# Varying a nanobody against an ACT domain protein

The target was an amino acid-binding ACT domain protein from *Vulcanisaeta*.

Target sequence: MSTGANFLRMIEDMQRLFTKLYDLAMTIQGGVFIIHVAIPNEPGTLGRVLTTIEAATGLNLLLAYAYGWPGEAIGYALLVYPAGNSDEMGKKLVEASKSAGAIILGAYKIENKML

Starting nanobody, numbered sequentially along its chain: QVQLQESGGGLVQAGGSLRLSCTTSGFQFTNPAVSWFRQAPGEEREFVGAIAEFSGRTYYADSVKGRFTISRDNAKNTFYLQMNSLKTEDTAVYYCAASDIFVSNIASESTYDYWGQGTQVTVSS

Predicted complex (target, then binder):
Amino acid sequence: MSTGANFLRMIEDMQRLFTKLYDLAMTIQGGVFIIHVAIPNEPGTLGRVLTTIEAATGLNLLLAYAYGWPGEAIGYALLVYPAGNSDEMGKKLVEASKSAGAIILGAYKIENKML
Amino acid sequence: QVQLQESGGGLVQAGGSLRLSCTTSGFQFTNPAVSWFRQAPGEEREFVGAIAEFSGRTYYADSVKGRFTISRDNAKNTFYLQMNSLKTEDTAVYYCAASDIFVSNIASESTYDYWGQGTQVTVSS
Repeated sequence: MSTGANFLRMIEDMQRLFTKLYDLAMTIQGGVFIIHVAIPNEPGTLGRVLTTIEAATGLNLLLAYAYGWPGEAIGYALLVYPAGNSDEMGKKLVEASKSAGAIILGAYKIENKML
Repeated sequence: QVQLQESGGGLVQAGGSLRLSCTTSGFQFTNPAVSWFRQAPGEEREFVGAIAEFSGRTYYADSVKGRFTISRDNAKNTFYLQMNSLKTEDTAVYYCAASDIFVSNIASESTYDYWGQGTQVTVSS
């Protein structure tokens, strides 16, 4: 019962996330950076991390999805930013995230090119 | 199961004030981004305003700026729409909508995965 309901919820959450990511990938010129982070699972922590990243990079957050389990010390987030024409901004994004106290689990660039 | 419940709608005279509430439950990890939309009879549903999930930054449609204020009470998982200087044009069904996936297009209905049933606000002259 609860295991099946948790699995269905996970599928629904991933479908919602994929739909939103797809829409961003189709509309944002220059593509996007996606960073996957671990952060302390404490109130206000993700907001402070995001504020720090914005201050250091000037990038506007396009999407954030936070997840984790109640009572666990660590939470996780996928954060999506515009990539523009600058791979150097991707490096700044990763460094700003680390400086804000996030552990980087992965960093990706997805490009949207016209052929 | 995520649930949203609006309350506080009713009849009010033009120039008056009304406060709507939206109580949220069932979000697992984070506080949701919450928005208000409205739909007048015969009109498409339109964005009124929103409060961002993480920053608490608020956004408003031009038609309500300076008159409406969105706030939240994290301890009660409740979001408010304070409507001042109401006009007959504000008459509509008001919907609370929420998402636990933040997307920068905060004025689009597709951004929000969860919706309340709506509460009627009627502004008489």

All structures and outcomes here are computed predictions, untested by experiment.

## F29N/F102L

The complex with the binder bearing F29N/F102L was predicted to be looser than with the starting design, which remained the template. In CDR1, F29 had rested against target N41, A66, Y67, G68 and G75. In CDR3, F102 had covered target strand residues L61 to L63 and made a backbone hydrogen bond with A64. The candidate had no reliable pose, but losing two aromatic rings plausibly cost packing surface.

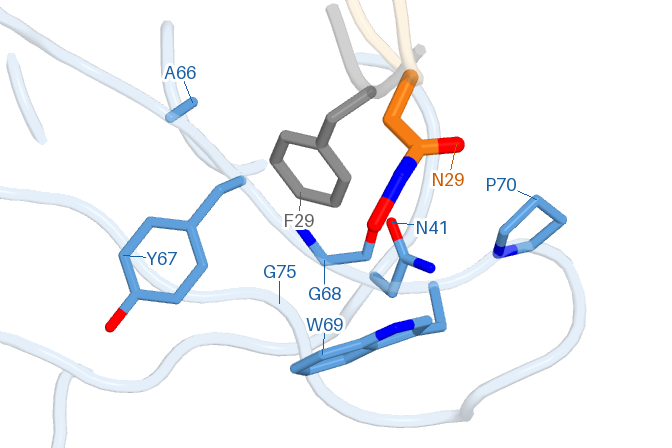
F29N near target N41, A66 and Y67, with the old side chain gray, the new one orange and target residues blue. Throughout, dashed lines are the polar contacts of just the one model drawn; the description keeps to bonds found in a majority of the models.

## F54L/F102L/S104I

Given F54L/F102L/S104I, predicted binding dropped. The template's F54, in CDR2, lay against target L46, L50 and A64, while its F102 and S104 paired backbones with target A64 and L62. Leucine is hydrophobic but lacks a ring's broad face, which may have mattered, although the candidate's placement was too uncertain to tell.

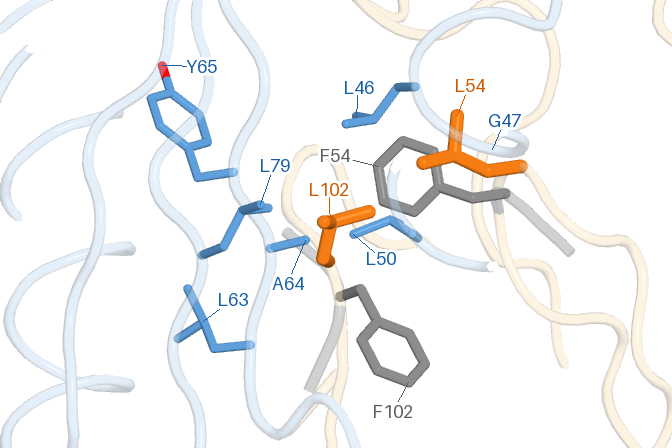
F102L and F54L overlaid on the template's pose, near target L46, L50, L63 and A64.

## F54L/I101L

Computed scoring placed F54L/I101L below the template. Binder I101, in CDR3, had nestled between the target's helix (R16, L17, K20) and strand (L63, Y65). Leucine branches at a different point and might fit there less well. With no dependable pose, and F54 changed too, the cause stayed open.

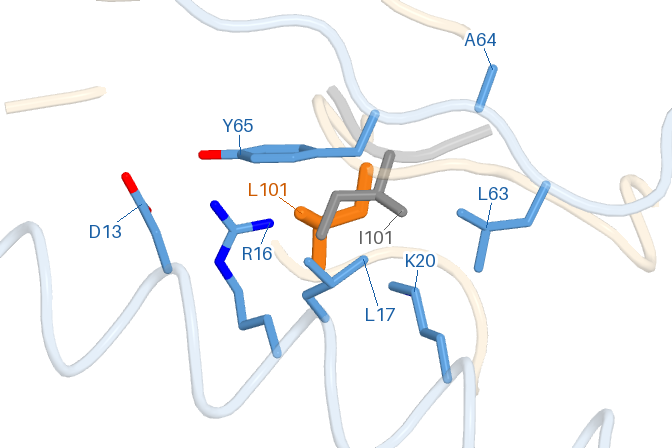
I101L overlaid on the template's pose, among target R16, L17, K20, L63 and Y65.

## D100R/Y114A

With D100R/Y114A, the modelled complex was likely looser than the template's. Both CDR3 residues had held target R16, D100 through a salt bridge and Y114 through packing and a hydrogen bond. The new contacts were unresolved, but arginine would bring a like charge toward R16, and alanine has neither tyrosine's ring nor its hydroxyl.

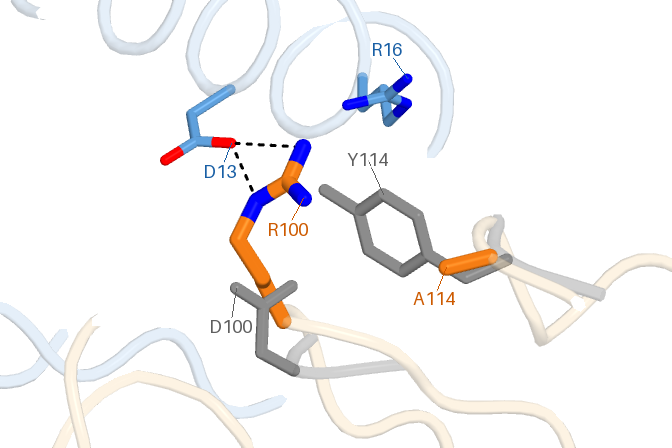
D100R and Y114A beside target D13 and R16.

## I101W/S104M

Binding was expected to fall with I101W/S104M. Tryptophan may have been too bulky for the space binder I101 filled between target helix and strand, while methionine added length where binder S104 had met target L62. No convincing pose emerged to check either idea.

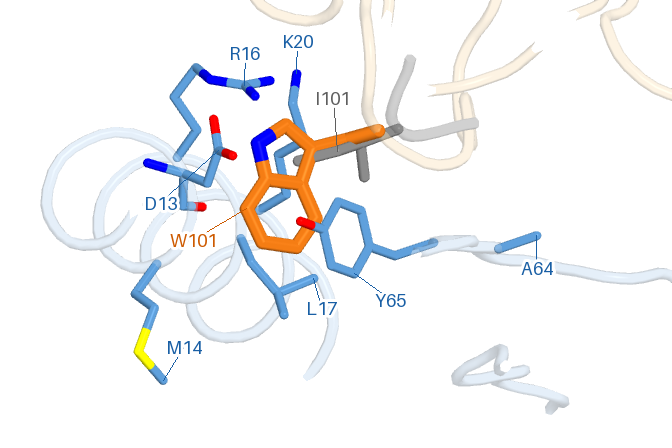
I101W placed on the template's pose, near target R16, L17, K20 and Y65.

## I101W/F102K

The prediction ranked I101W/F102K beneath the template, still the starting design. Besides enlarging binder position 101, this candidate put a charge where F102 had lain on target L61, L62 and L63. Leucines offer lysine no compensating partner, a plausible penalty, though the binder could not be placed reliably.

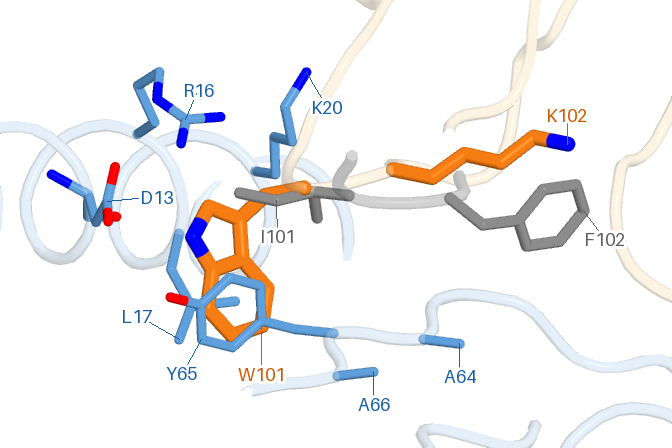
I101W and F102K superimposed on the template's pose, near target L17, K20, A64 and Y65.

## P32Q/S99Q

The complex bearing P32Q/S99Q was predicted to be far tighter than the template's, and both changes were carried forward. Direct contacts did not explain this: CDR1 position 32 had no lasting target contact before or after, and CDR3 position 99 only grazed target K20 in either form.

Elsewhere, binder F54 traded target L46 and A64 for L61, the backbone of binder I101 gained a hydrogen bond to target K20, and binder F29 left target G68. The pair may have let the loops settle differently, since proline restricts backbone shape, but neither change was tested alone.

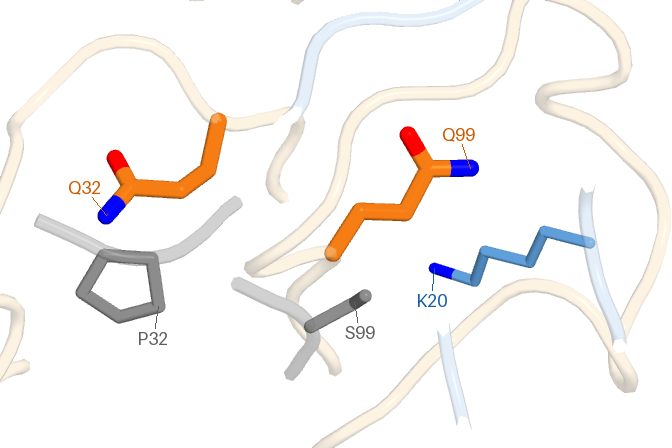
S99Q and P32Q, shown with target K20.

## T30G/N31V/I106V

Given T30G/N31V/I106V, predicted binding rose sharply, and this candidate became the template. In CDR1, T30 had brushed target G44 and N31 had leaned on target L46, yet neither replacement kept a steady contact. CDR3 position 106 had none before or after.

Binder F102 gained packing with target A64, as did binder Y114 with target R16. Meanwhile, binder I101 lost its hydrogen bond to target K20, and binder V103 left target L63. An indirect effect on loop shape seems plausible, with no single change able to claim it.

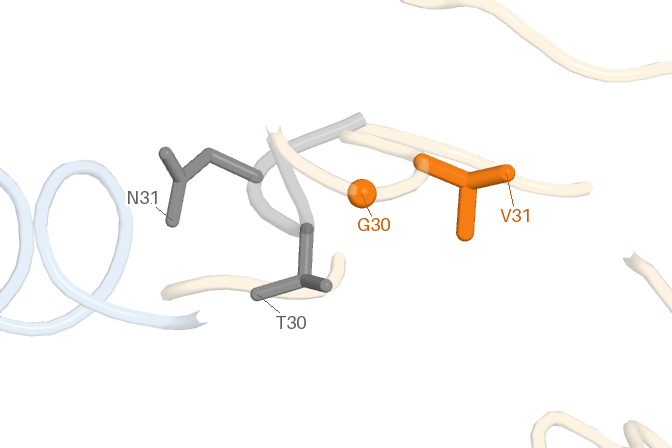
N31V and T30G, with the old binder overlaid on the new pose and no target residue close enough to draw.

## F54S/S55N/D100F

Computed scoring put F54S/S55N/D100F far below the new template. Binder F54 had contacted target G47, L50 and L61, with a backbone hydrogen bond to T51, while its neighbor S55 only skimmed target E54. No trustworthy pose resulted, but serine would give up hydrophobic coverage, and F100 could not keep the salt bridge to target R16.

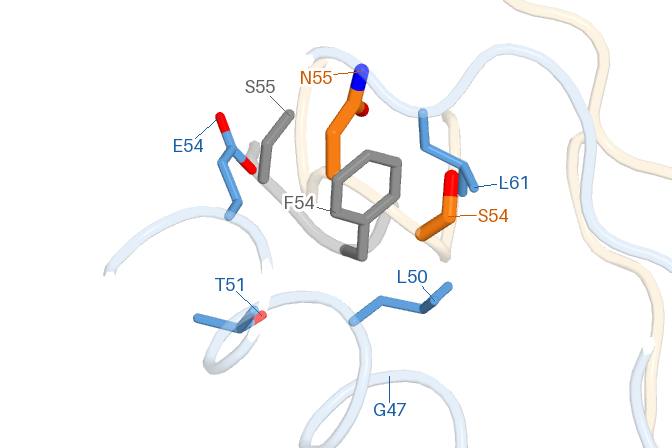
F54S and S55N near target G47, L50, T51, E54 and L61.

## V31F/R57N/T111G

With V31F/R57N/T111G, the modelled complex was much looser than the template's. In CDR2, R57 had formed a salt bridge with target E54, whereas the shorter, neutral N57 made no stable contact. In CDR3, the backbone hydrogen bond from T111 to target K20 faded to a glancing touch with glycine. Either loss could have contributed. Binder position 31 stayed off the target.

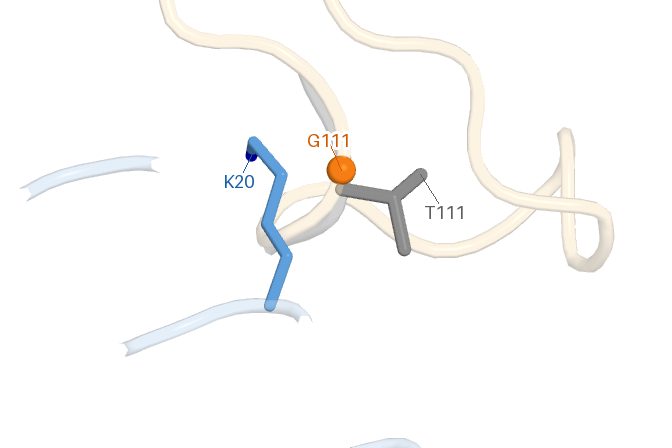
T111G beside target K20.

## D100W/I101M/S104Y

Predicted binding dropped steeply with D100W/I101M/S104Y. Binder W100 lay against target D13 and Y65 in place of the R16 salt bridge, and M101 kept isoleucine's partners except R16. Binder Y104 preserved the backbone bond with target L62 and reached L24. The added packing apparently could not make up for a weaker hold on R16 and several contacts lost elsewhere.

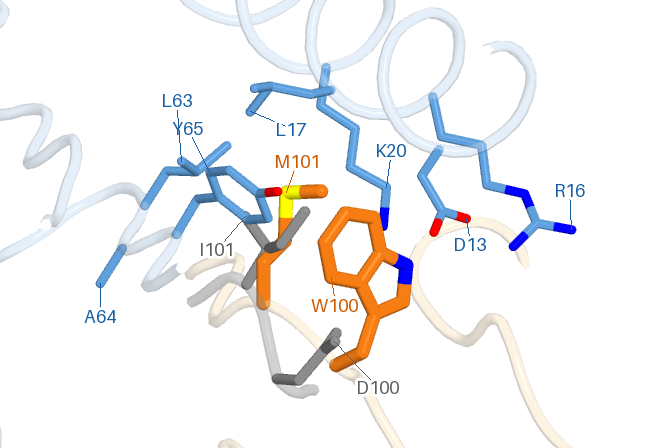
I101M and D100W among target D13, R16, L17, K20 and Y65.

## F54L/S104F

F54L/S104F scored below the template in the prediction. Binder L54 touched target L46 and L50 but gave up G47, L61 and the hydrogen bond to T51. Binder F104 kept its backbone pairing with target L62 and added L24 and I28. Extra hydrophobic contact there may not have offset losing the ring at 54, though the two effects were not separated.

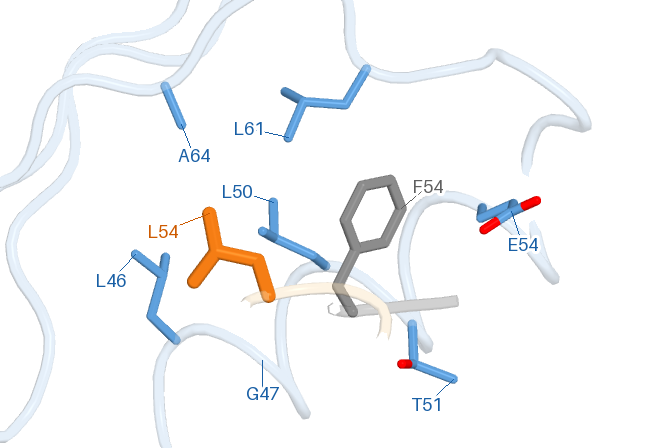
F54L near target L46, G47, L50, T51 and L61.

## Q28T/V31N/Q99R

The complex carrying Q28T/V31N/Q99R was expected to be far looser than the template's. In CDR1, Q28 had hydrogen-bonded to the backbone of target G68, which the shorter threonine might not reach. Binder V31 and Q99 had no persistent target contacts, and the candidate's pose was uncertain, so their part went unexplained.

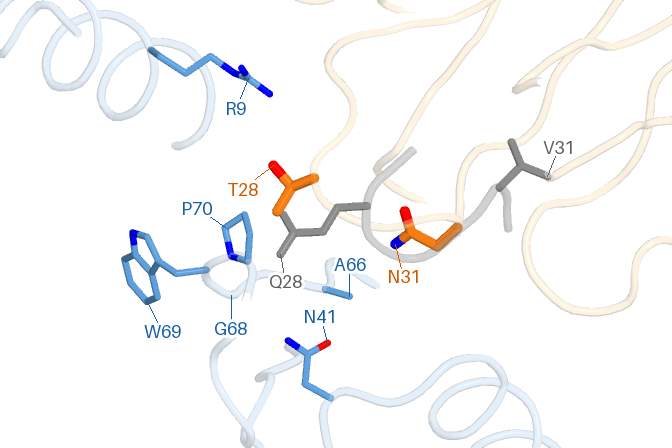
Q28T and V31N, with target N41, G68, W69 and P70.

## F29N/Q32R/F54S

Given F29N/Q32R/F54S, modelled binding declined. Binder N29 kept target A66 and Y67, lost N41 and gained a hydrogen bond to D13. Binder R32 rested on target L46, as Q32 did in this template, while S54 retained only target L50. The bond from binder Q28 to target G68 also disappeared. Small polar side chains probably covered these surfaces less well than rings.

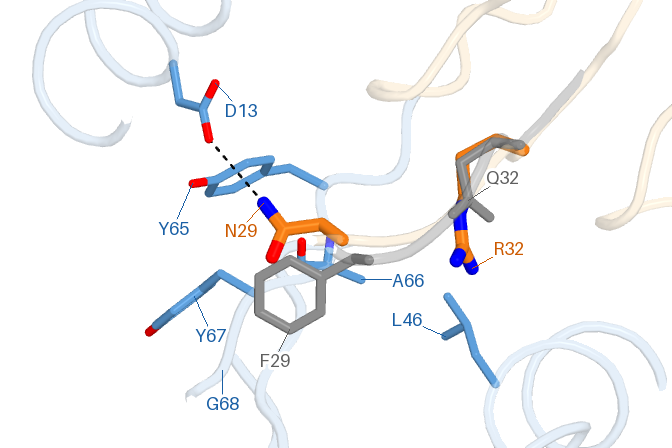
F29N and Q32R near target D13, L46, A66 and Y67, with the old binder overlaid on the new pose.

## Q28H/D113W

Computed scoring left Q28H/D113W far beneath the template. In CDR3, D113 had formed salt bridges with both R16 and K20 on the target helix, which neutral tryptophan cannot do. Histidine may also have disturbed the bond from binder position 28 to target G68, but no reliable pose was available to show it.

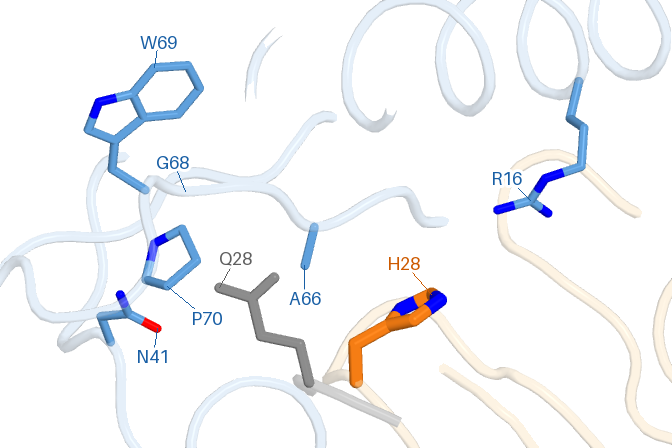
Q28H laid over the template's pose, near target N41, G68, W69 and P70.

## D100L/Y114E

With D100L/Y114E, the predicted complex was much looser than the template's. Binder L100 lost the salt bridge and merely grazed target R16 and K20. Binder E114 formed its own salt bridge with R16, replacing tyrosine's hydrogen bond and packing. This suggests that a nearby acid was not enough, and that the arrangement around the arginine mattered.

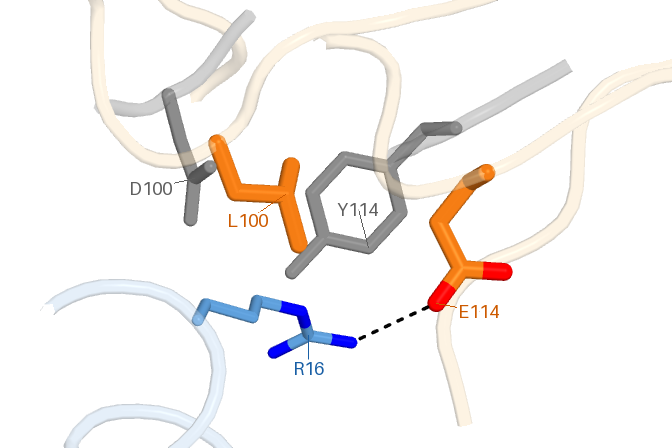
D100L and Y114E beside target R16.

## D100Y/S110G/D113G

Binding was predicted to fall sharply with D100Y/S110G/D113G. Binder S110 had only brushed target K20, but D100 and D113 had supplied the salt bridges to the target's R16 and K20 patch. The pose was unresolved, and removing both acids facing that basic surface is the likeliest explanation for the drop.

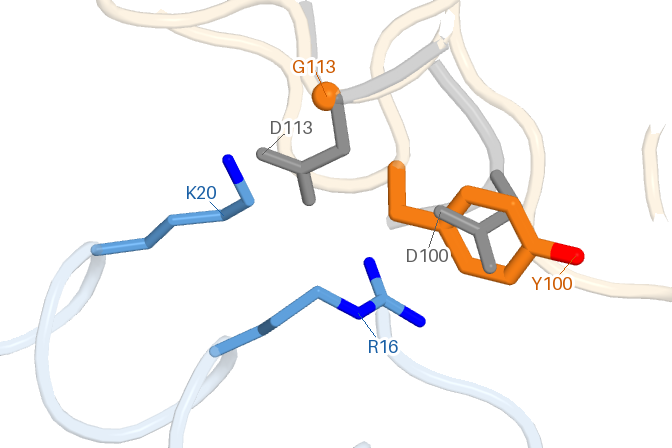
D113G and D100Y overlaid on the template's pose, beside target R16 and K20.

## Q28Y/Y114R

The prediction placed Q28Y/Y114R far below the template. Binder Y28 leaned on target R9 instead of bonding to the G68 backbone. Binder R114 found a salt bridge with target E12 but brought positive charge close to R16, formerly tyrosine's partner. Repulsion may have contributed, as may binder F54 slipping away from target G47 and T51.

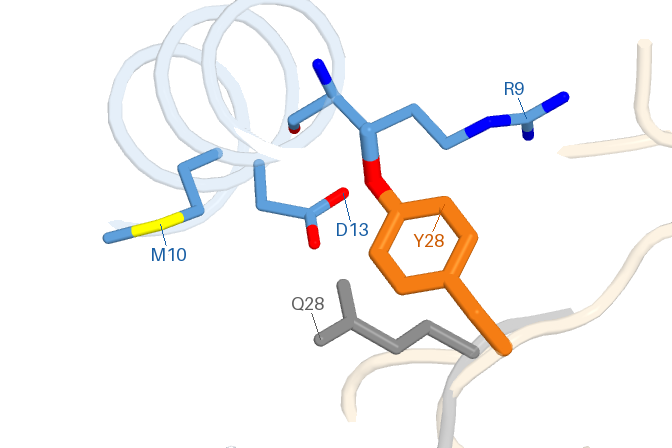
Q28Y near target R9, M10 and D13, with the old binder superimposed on the new pose.

## F29E/Q32L/T111E

The complex bearing F29E/Q32L/T111E was modelled as far looser than the template's. Binder F29 had covered target N41, A66 and Y67, Q32 had touched target L46, and the T111 backbone had bonded to target K20. Burying glutamate in a ring's place could be costly, though without a dependable pose that remained a guess.

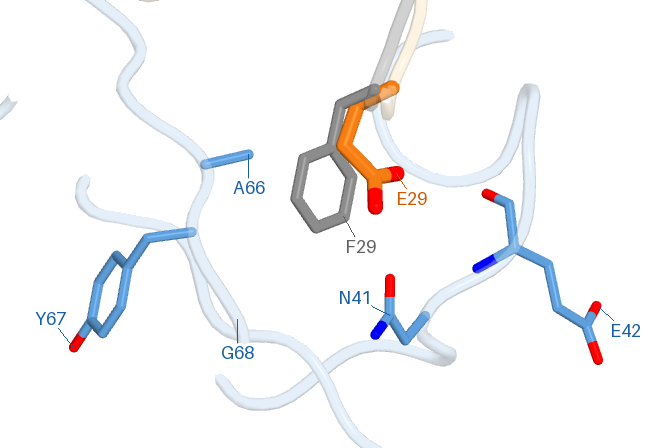
F29E placed on the template's pose, near target N41, E42, A66 and Y67.

## The design with T30G/N31V/P32Q/S99Q/I106V

The best design overall carried T30G/N31V/P32Q/S99Q/I106V. It was predicted to bind far better than the starting nanobody, with a confidently modelled interface.

Final sequence: QVQLQESGGGLVQAGGSLRLSCTTSGFQFGVQAVSWFRQAPGEEREFVGAIAEFSGRTYYADSVKGRFTISRDNAKNTFYLQMNSLKTEDTAVYYCAAQDIFVSNVASESTYDYWGQGTQVTVSS

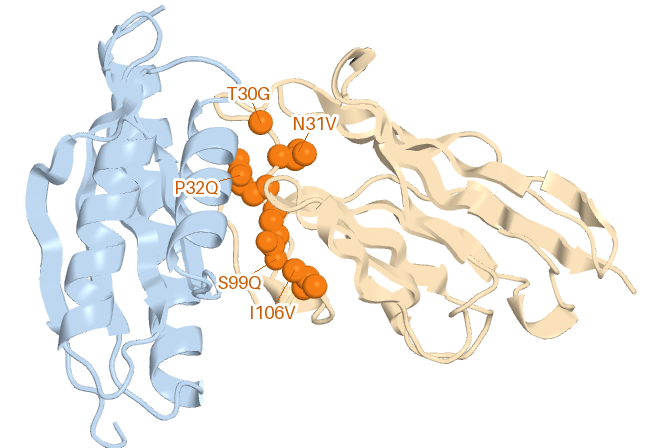
The whole final complex, with the target pale blue, the binder pale orange and side chains that differ from the start as orange spheres.

## What this target wants from a binder

At the target's basic helix, the predictions favored acids at binder positions 100 and 113, Y114 against target R16, and T111 offering its backbone to target K20. Between that helix and the target strand, they favored a compact isoleucine at 101. Along the strand, binder F102 and S104 paired backbones with target A64 and L62, and no candidate with a larger residue at 104 came out ahead.

Outside CDR3, the preferred binder had aromatic rings at 29, against target A66 and Y67, and at 54, against target L50 and L61. Its Q28 reached the target's G68 backbone, Q32 rested on target L46, and R57 paired with target E54. The favored G30, V31, Q99 and V106 made no steady target contact, so any help from them was probably indirect.

Because changes always came in groups, these preferences are inferences. The predictions argued against removing the acids, putting positive charge beside target R16, shrinking or charging the interface phenylalanines, and trading a salt bridge for hydrophobic bulk.